Redesigning an antibody against a RusA family nuclease

The target, a RusA family crossover junction endodeoxyribonuclease from Polycladomyces: MNRFTFTVAGRCVPAPRMTYRGKRSPKVLRYMSYRHDVAWAAKAAKVPRFDGPVAVKMDIYLLKYGKEGDIDNMQKIILDALNGIAWSDDRQVAEIHARKHYVTTPQKEQVQVTVTKYTPEKEVATG

The starting antibody Fv, numbered sequentially along each chain: VH: QVQLVQSGAEVKETGESLNISCKVSGNSLTSFWISWVRQMPGNGLEWMGRIQLATSLKNYRPSFQGHVTISADKSTSTAYLQWRSLKASDTAMYYCARRRSPDEDDDDFVPGLDIWGQGTMVTVSS VL: EIVMTQSPLTLPVTPGAPASISCRSSQSSPLDFLNEFLDWYLQKPGQSPQLLIYLISNRASGVPDRFSGSGSGTDFTLKISRVEAEDVGVYYCMQDMDRLDFGQGTRLEIK

Co-folded model of the target and the binder:
Amino acid sequence: MNRFTFTVAGRCVPAPRMTYRGKRSPKVLRYMSYRHDVAWAAKAAKVPRFDGPVAVKMDIYLLKYGKEGDIDNMQKIILDALNGIAWSDDRQVAEIHARKHYVTTPQKEQVQVTVTKYTPEKEVATG
Amino acid sequence: QVQLVQSGAEVKETGESLNISCKVSGNSLTSFWISWVRQMPGNGLEWMGRIQLATSLKNYRPSFQGHVTISADKSTSTAYLQWRSLKASDTAMYYCARRRSPDEDDDDFVPGLDIWGQGTMVTVSS
Amino acid sequence: EIVMTQSPLTLPVTPGAPASISCRSSQSSPLDFLNEFLDWYLQKPGQSPQLLIYLISNRASGVPDRFSGSGSGTDFTLKISRVEAEDVGVYYCMQDMDRLDFGQGTRLEIK
């Protein structure tokens, strides 16, 4: 109920830079397709729409050999895909953890995503 | 070259069980989704459900849920469509089709059902 | 569930003439990016279906440029600028959102 984990198989596709304008560019096609795959995986795993703040953990498994995007662009595609599925407003995302892991075979490339209800600790006044 | 190779035609009676298969050849990756599509005689295409081989995550069209089971064996790169008890209305051609996951180095990538199996004809008589 | 409605259901065409097939979805997704996942497939006589157009307007590999797709929202169109004998078959639109929803098909025939 408060924690959901699912796997998106395959190599994570980083979000393209905003200055790209070609709709048919290979980067844009790969981004749209991967975003769609994340959405399908989340729905197939029955990830609910959370009402309040959430924490998102992303364990990104990549072959070291090959073009590799920045981790912030990789987390952006996951967050873009879950917006409207796991939450309705990006401001609900209160905590993000993203980590790269290196694997030795293409079959092990994947992203494991965990969405958890976020409960902040009480603030301690020192005033 | 990636291909989807389906098991052969089946002639069955109502009430029998059946398992048909869709094997991916020419690629050892399992990150893509396999959909099953029914085509009843003289009719159009009807999506039944899908499965991702690597994870076994799956969806069904609600009208097929409970009537068929979709499964996968990632060690053999094979998806399955199974009936516990066939009906005469299950007489149809059954296709599997692939939606691949993207690859940064794949200039030929297309985000759609780009490869289809040859089909498995299932005939169910009473 | 989304119902995809194609028009016409049967399309007799003189060789060399243009053809146009329309496809309408019963609703759009509130997730705008999903609305772009509209494909066209051709099933030639005796064959498996084949992908023609993906993401509304992009031709699949090996598809001649006489095929073009367009549309937005809930209304989509496939056009063939000059029909050839090899184009005979049944054309399906398909929207790929939570489910894959095919239209009922348009049979293109040479008259």

Nothing was tested at the bench; all structures and binding effects are model predictions.

The first mutant combined heavy R50->D with light F33->W and L34->Y. Heavy R50 had rested on target W40, light F33 on target R35 and H36, and light L34 on H36. The predicted outcome was a large loss of affinity. No reliable pose emerged, leaving the cause unclear.

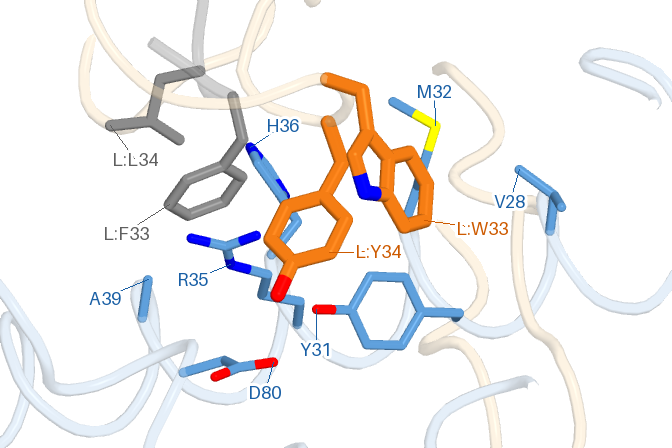
Light L34->Y and F33->W, overlaid on the earlier pose near target R35 and H36, with old side chains gray, new ones orange and the target blue. These views use one predicted model apiece and draw its polar contacts as dashes; the discussion ignores those that don't recur across predictions.

Next came heavy S28->Q with light F33->Q and L100->F. Heavy S28 had hydrogen-bonded to target Q107; light L100 had no stable contact. Versus the incumbent, the prediction was far worse. Heavy Q28 only grazed Q107, light F100 brushed target W40, and light Q33 kept target R35 but lost H36. The missing bond and ring may both have mattered.

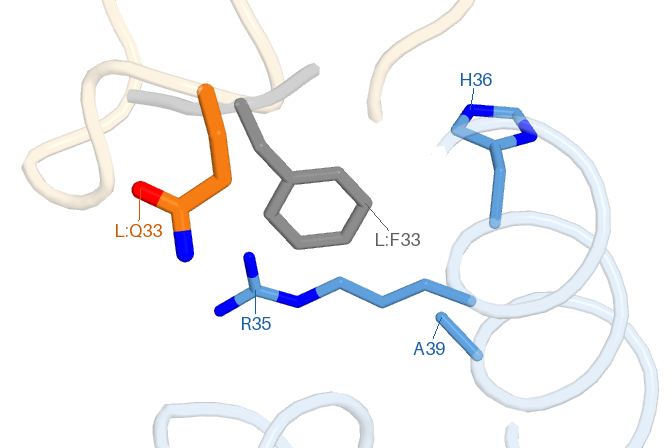
Light F33->Q beside target R35, H36 and A39.

Consider heavy N59->D and R99->K with light F37->D. Heavy N59 had no lasting contact, heavy R99 bonded to target H36 and D37, and light F37 lay against target M32 and H36. Predicted affinity was lowered. Heavy D59 reached target A44. Heavy K99 kept the D37 salt bridge but lost H36, while light D37 bonded to H36 and left M32. Charge alone may not replace arginine's branched, hydrogen-bonding tip.

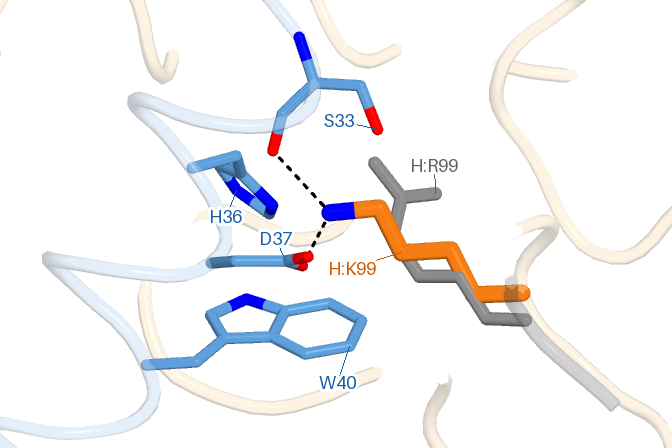
Heavy R99->K among target S33, H36, D37 and W40.

Heavy R99->S and R100->Y came with light F33->K. Unlike its neighbor, heavy R100 had only skimmed target S33. This form was predicted to perform far worse than the incumbent and had no dependable pose. Plausibly, serine abandoned target D37 while lysine brought a positive charge beside target R35.

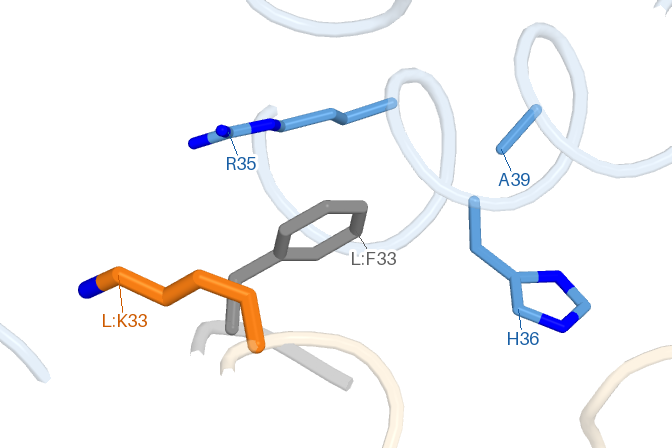
Light F33->K near target R35, H36 and A39.

Another mutant carried heavy L29->F and R100->G with light M97->H. Heavy L29 had touched target P106 and Q107, and light M97 had brushed target H36 and W40. The prediction was essentially no change in affinity. Heavy F29 kept only P106, heavy G100 had no stable contact, and light H97 made a backbone hydrogen bond to W40. Gains and losses may have cancelled.

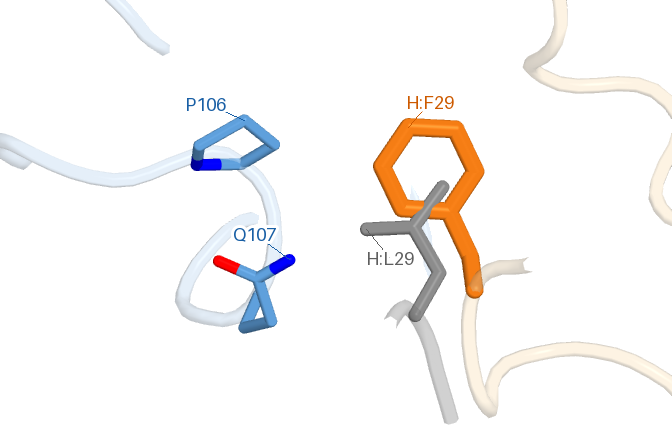
Heavy L29->F beside target P106 and Q107.

Heavy R50->L, at target W40, was joined by light F37->L and Y54->V, whose rings had covered target M32 and L29, respectively. Predicted binding was about equivalent to the incumbent's. Heavy L50 still met W40, suggesting that a charge was unnecessary there. Light L37 kept only target H36, and light V54 lost L29, which light L55 picked up, perhaps compensating.

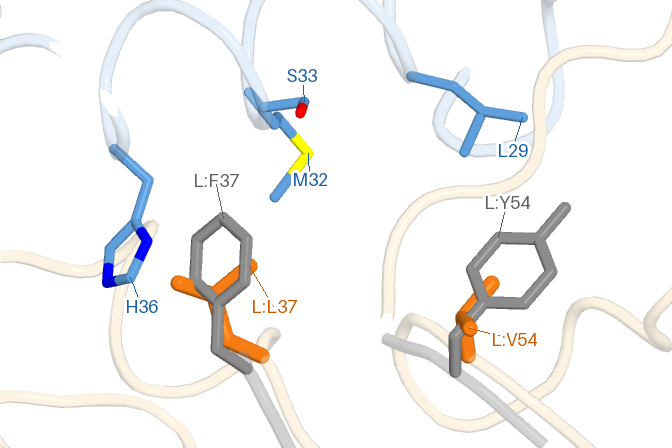
Light F37->L and Y54->V near target L29, M32 and H36.

Then came heavy R99->G and P102->L with light N58->K. Heavy P102 had nestled among target V13, R30, S33 and Y34, and light N58 had touched target R24. Predicted affinity was sharply lowered, with no convincing pose. Losing both the arginine's bonds and the proline's rigidity may have unseated CDR-H3.

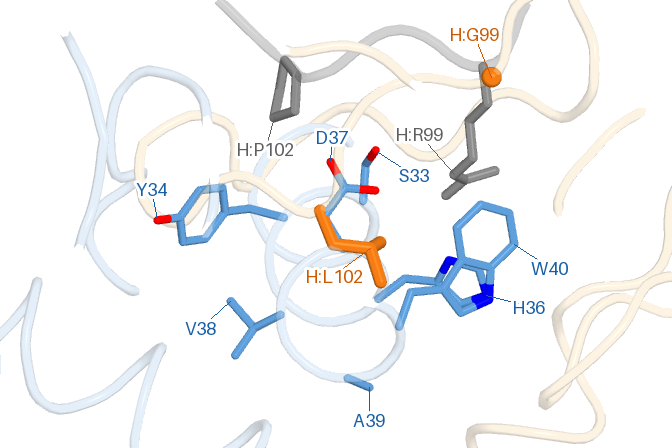
Heavy P102->L and R99->G, overlaid on the earlier pose near target S33, Y34, H36 and D37.

Heavy L29->N was tried with light L31->V and D98->A. Light L31 had touched target G84 and I85, and light D98 had formed a salt bridge with target K43. This form was predicted to outperform the incumbent and replaced it, carrying all three changes forward. Heavy N29 lost contact, light V31 kept G84, and light A98 still touched K43. These thinner contacts do not explain the gain, though a new hydrogen bond from heavy Q52 to the backbone of target A9 may have helped.

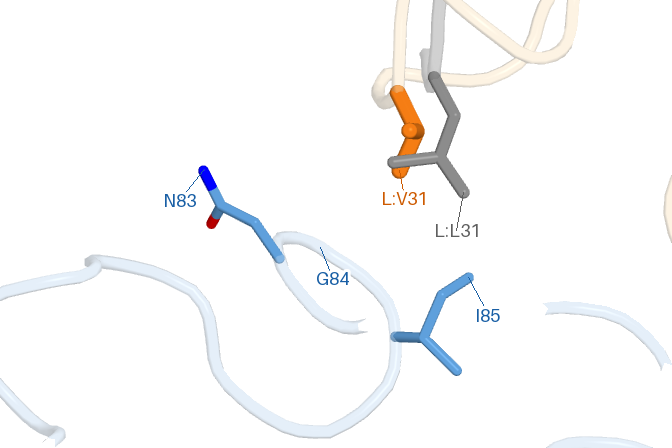
Light L31->V beside target N83, G84 and I85.

The following mutant made light F33->N, F37->W and N58->L, at positions facing target R35 and H36, M32 and H36, and, faintly, R24. Affinity was predicted to stay about the same. Light N33 only grazed R35, but light W37 added target S33, and light L58 met target K23 and R24. That extra packing may have offset the lost phenylalanine at light 33.

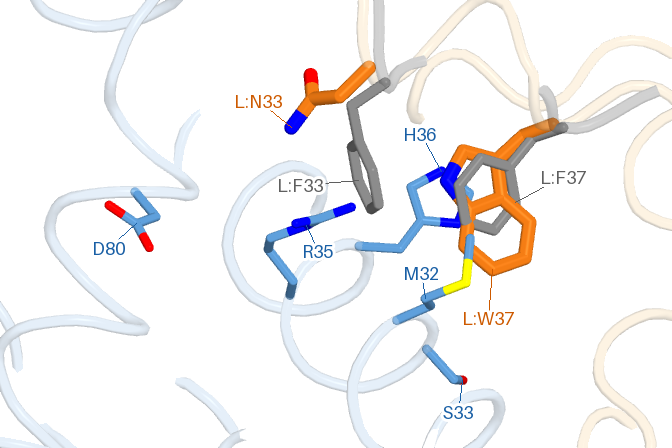
Light F37->W and F33->N near target M32, S33, R35 and H36.

Heavy S31->D, L57->V and E104->F altered residues that had touched target A9, the target helix at A41, A44 and A45, and target R30, respectively. Against the incumbent, the prediction was worse. Heavy F104 kept the backbone bond to R30 and reached target P14 and K67, but heavy D31 and V57 lost contact. Valine was probably too short to reach the alanines.

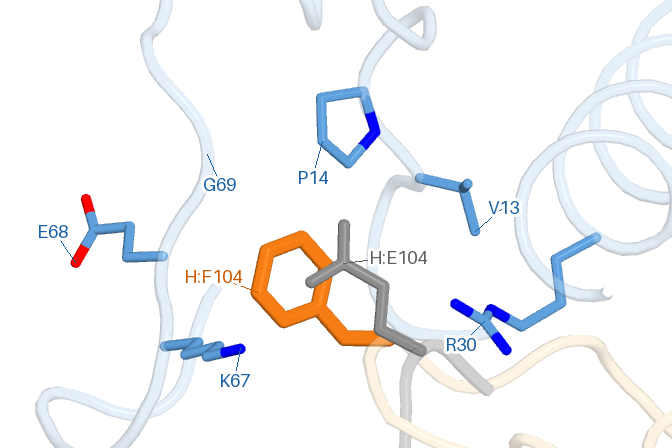
Heavy E104->F near target P14, R30 and K67.

Consider heavy N59->S with light F33->Y and L100->Y. Heavy N59 now touched target A44, while light L100 remained unengaged. Predicted affinity was greatly lowered. Heavy S59 only brushed target W40, and light Y100 found no partner. Light Y33 kept target R35 and bonded to the backbone of target A81 but lost H36. Tyrosine at light 100 might also have disturbed the antibody's own packing.

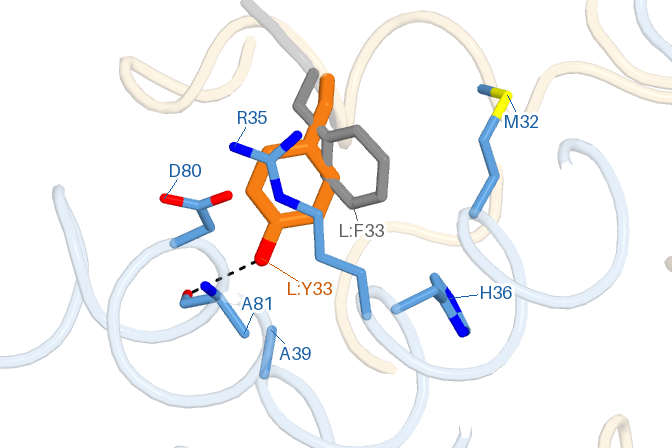
Light F33->Y near target R35, H36 and A81.

Heavy L57->G, at the target's alanine patch, accompanied light F37->Y, over target M32 and H36, and light R99->Y, which had no stable contact. This form was predicted to perform worse than the incumbent. Light Y37 added a bond to the M32 backbone and light Y99 grazed target W40, but heavy G57 lost the alanines. Again, uncovering that hydrophobic patch was a plausible cost.

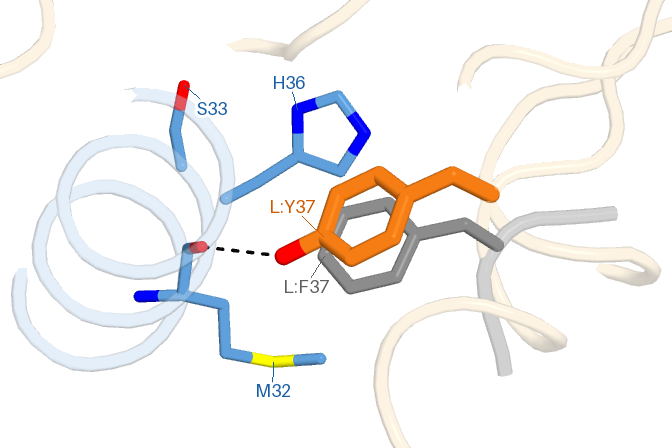
Light F37->Y beside target M32, S33 and H36.

Heavy S28->V and D107->S were paired with light V31->G. The old residues had supplied a backbone bond to target Q107, a salt bridge to target R30 and contact with target G84. The predicted outcome was a large loss of affinity. No replacement held its contact, and heavy D106 also lost its backbone bond to R30, so several small anchors probably failed together.

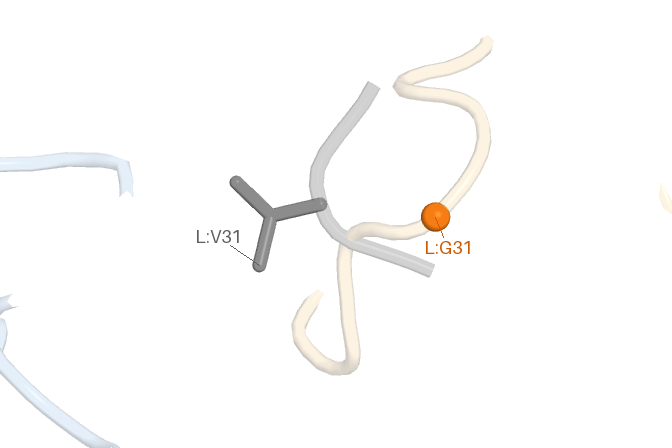
Light V31->G, with the old binder overlaid on the new pose and no target residue close enough to draw.

Next were heavy S31->T, at target A9, heavy R100->G, near target S33, and light A98->V, at target K43. Predicted binding was worse than the incumbent's. Heavy T31 added target G10, and the other two positions kept their partners. Heavy Q52 lost its bond to A9, but so it had in an earlier neutral mutant; the contacts offer no clear explanation.

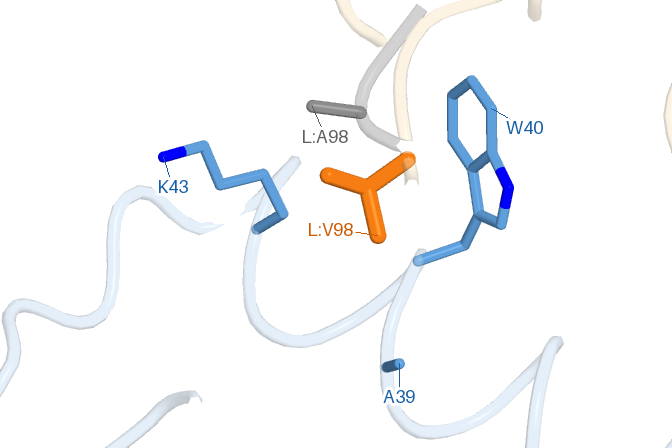
Light A98->V beside target A39, W40 and K43.

Consider heavy R50->W with light F33->Q and E36->F. Heavy R50 and light F33 had rested on target W40 and on R35 and H36; light E36 had touched target M32 and formed a salt bridge with target K23. Predicted affinity was sharply lowered. Heavy W50 met W40 and target A44, but light Q33 kept only glancing contacts and light F36 lost its partners. The pose shifted, perhaps from tryptophan's bulk, and heavy R99 lost its bond to H36.

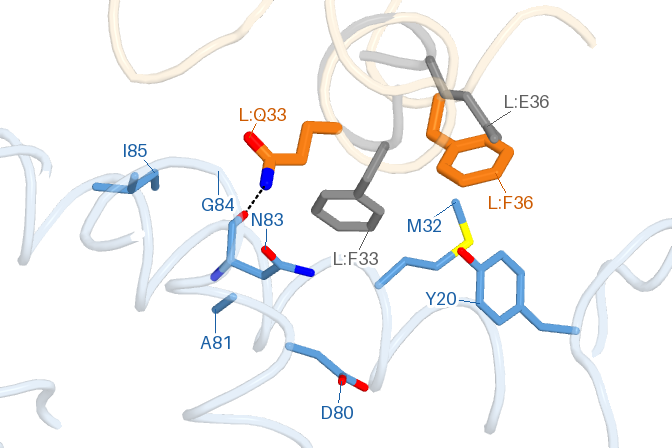
Light F33->Q and E36->F near target M32, D80 and A81.

Heavy Q52->Y came with light R99->Q and L100->M. Heavy Q52 had touched target A9 and bonded to its backbone; neither light residue had a stable contact. This form was predicted to outperform the incumbent, and all three changes were kept. Heavy Y52 lay against A9 without the bond, light Q99 brushed target W40, light M100 stayed unengaged, and heavy A54 reached target Q107. Aromatic packing or less positive charge near target K43 may have helped, but neither was isolated.

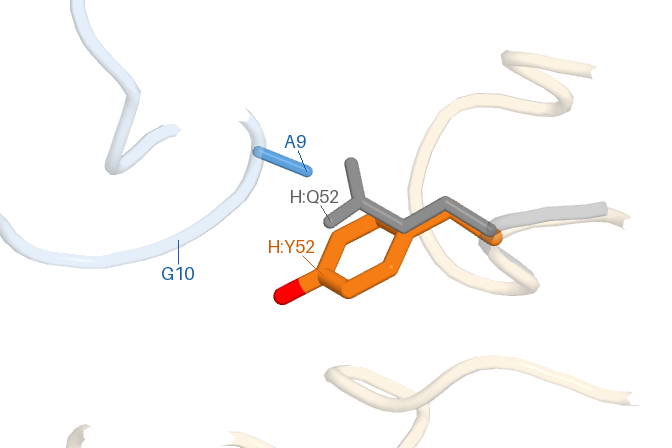
Heavy Q52->Y near target A9 and G10, with the old binder overlaid on the new pose.

That mutant was the best overall, predicted to bind better than the start through a confidently modelled interface. It carried heavy L29->N and Q52->Y with light L31->V, D98->A, R99->Q and L100->M.

Its sequence: VH: QVQLVQSGAEVKETGESLNISCKVSGNSNTSFWISWVRQMPGNGLEWMGRIYLATSLKNYRPSFQGHVTISADKSTSTAYLQWRSLKASDTAMYYCARRRSPDEDDDDFVPGLDIWGQGTMVTVSS VL: EIVMTQSPLTLPVTPGAPASISCRSSQSSPVDFLNEFLDWYLQKPGQSPQLLIYLISNRASGVPDRFSGSGSGTDFTLKISRVEAEDVGVYYCMQDMAQMDFGQGTRLEIK

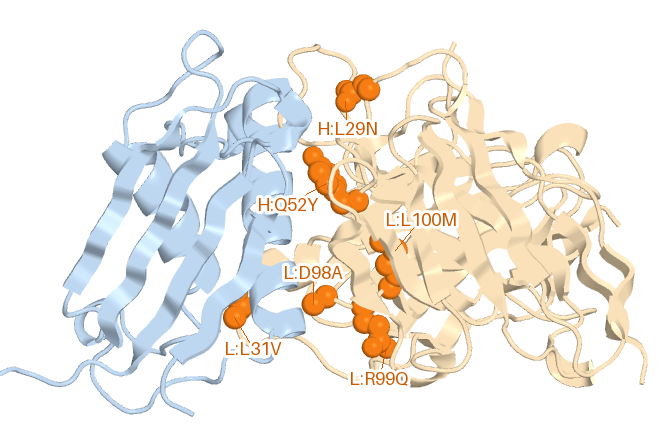
The final complex, with the target pale blue, the binder pale orange and side chains that differ from the start as orange spheres.

The predictions favored a binder built around the target helix from L29 to A44, although the changes came in groups and single-position lessons remain inferences. Arginine at heavy 99 bonded to target S33, H36 and D37, and every mutant replacing it fared worse. Heavy P102 and F109 supplied nonpolar packing around target R30 and S33, while the CDR-H3 backbone bonded to R30. Light D96 provided hydrogen bonds to target H36 and W40.

Phenylalanine was favored at light 33, against target R35 and H36; only asparagine, with added packing elsewhere, broke even. Light 37 suited phenylalanine and tolerated leucine or tryptophan, while heavy 50 accepted arginine or leucine against target W40. At the edges, the predictions favored tyrosine at heavy 52, valine at light 31 and alanine at light 98, with no need for a salt bridge to target K43. They argued against shortening heavy L57, replacing heavy S28, putting aspartate or tryptophan at heavy 50, or placing an aromatic ring at light 100.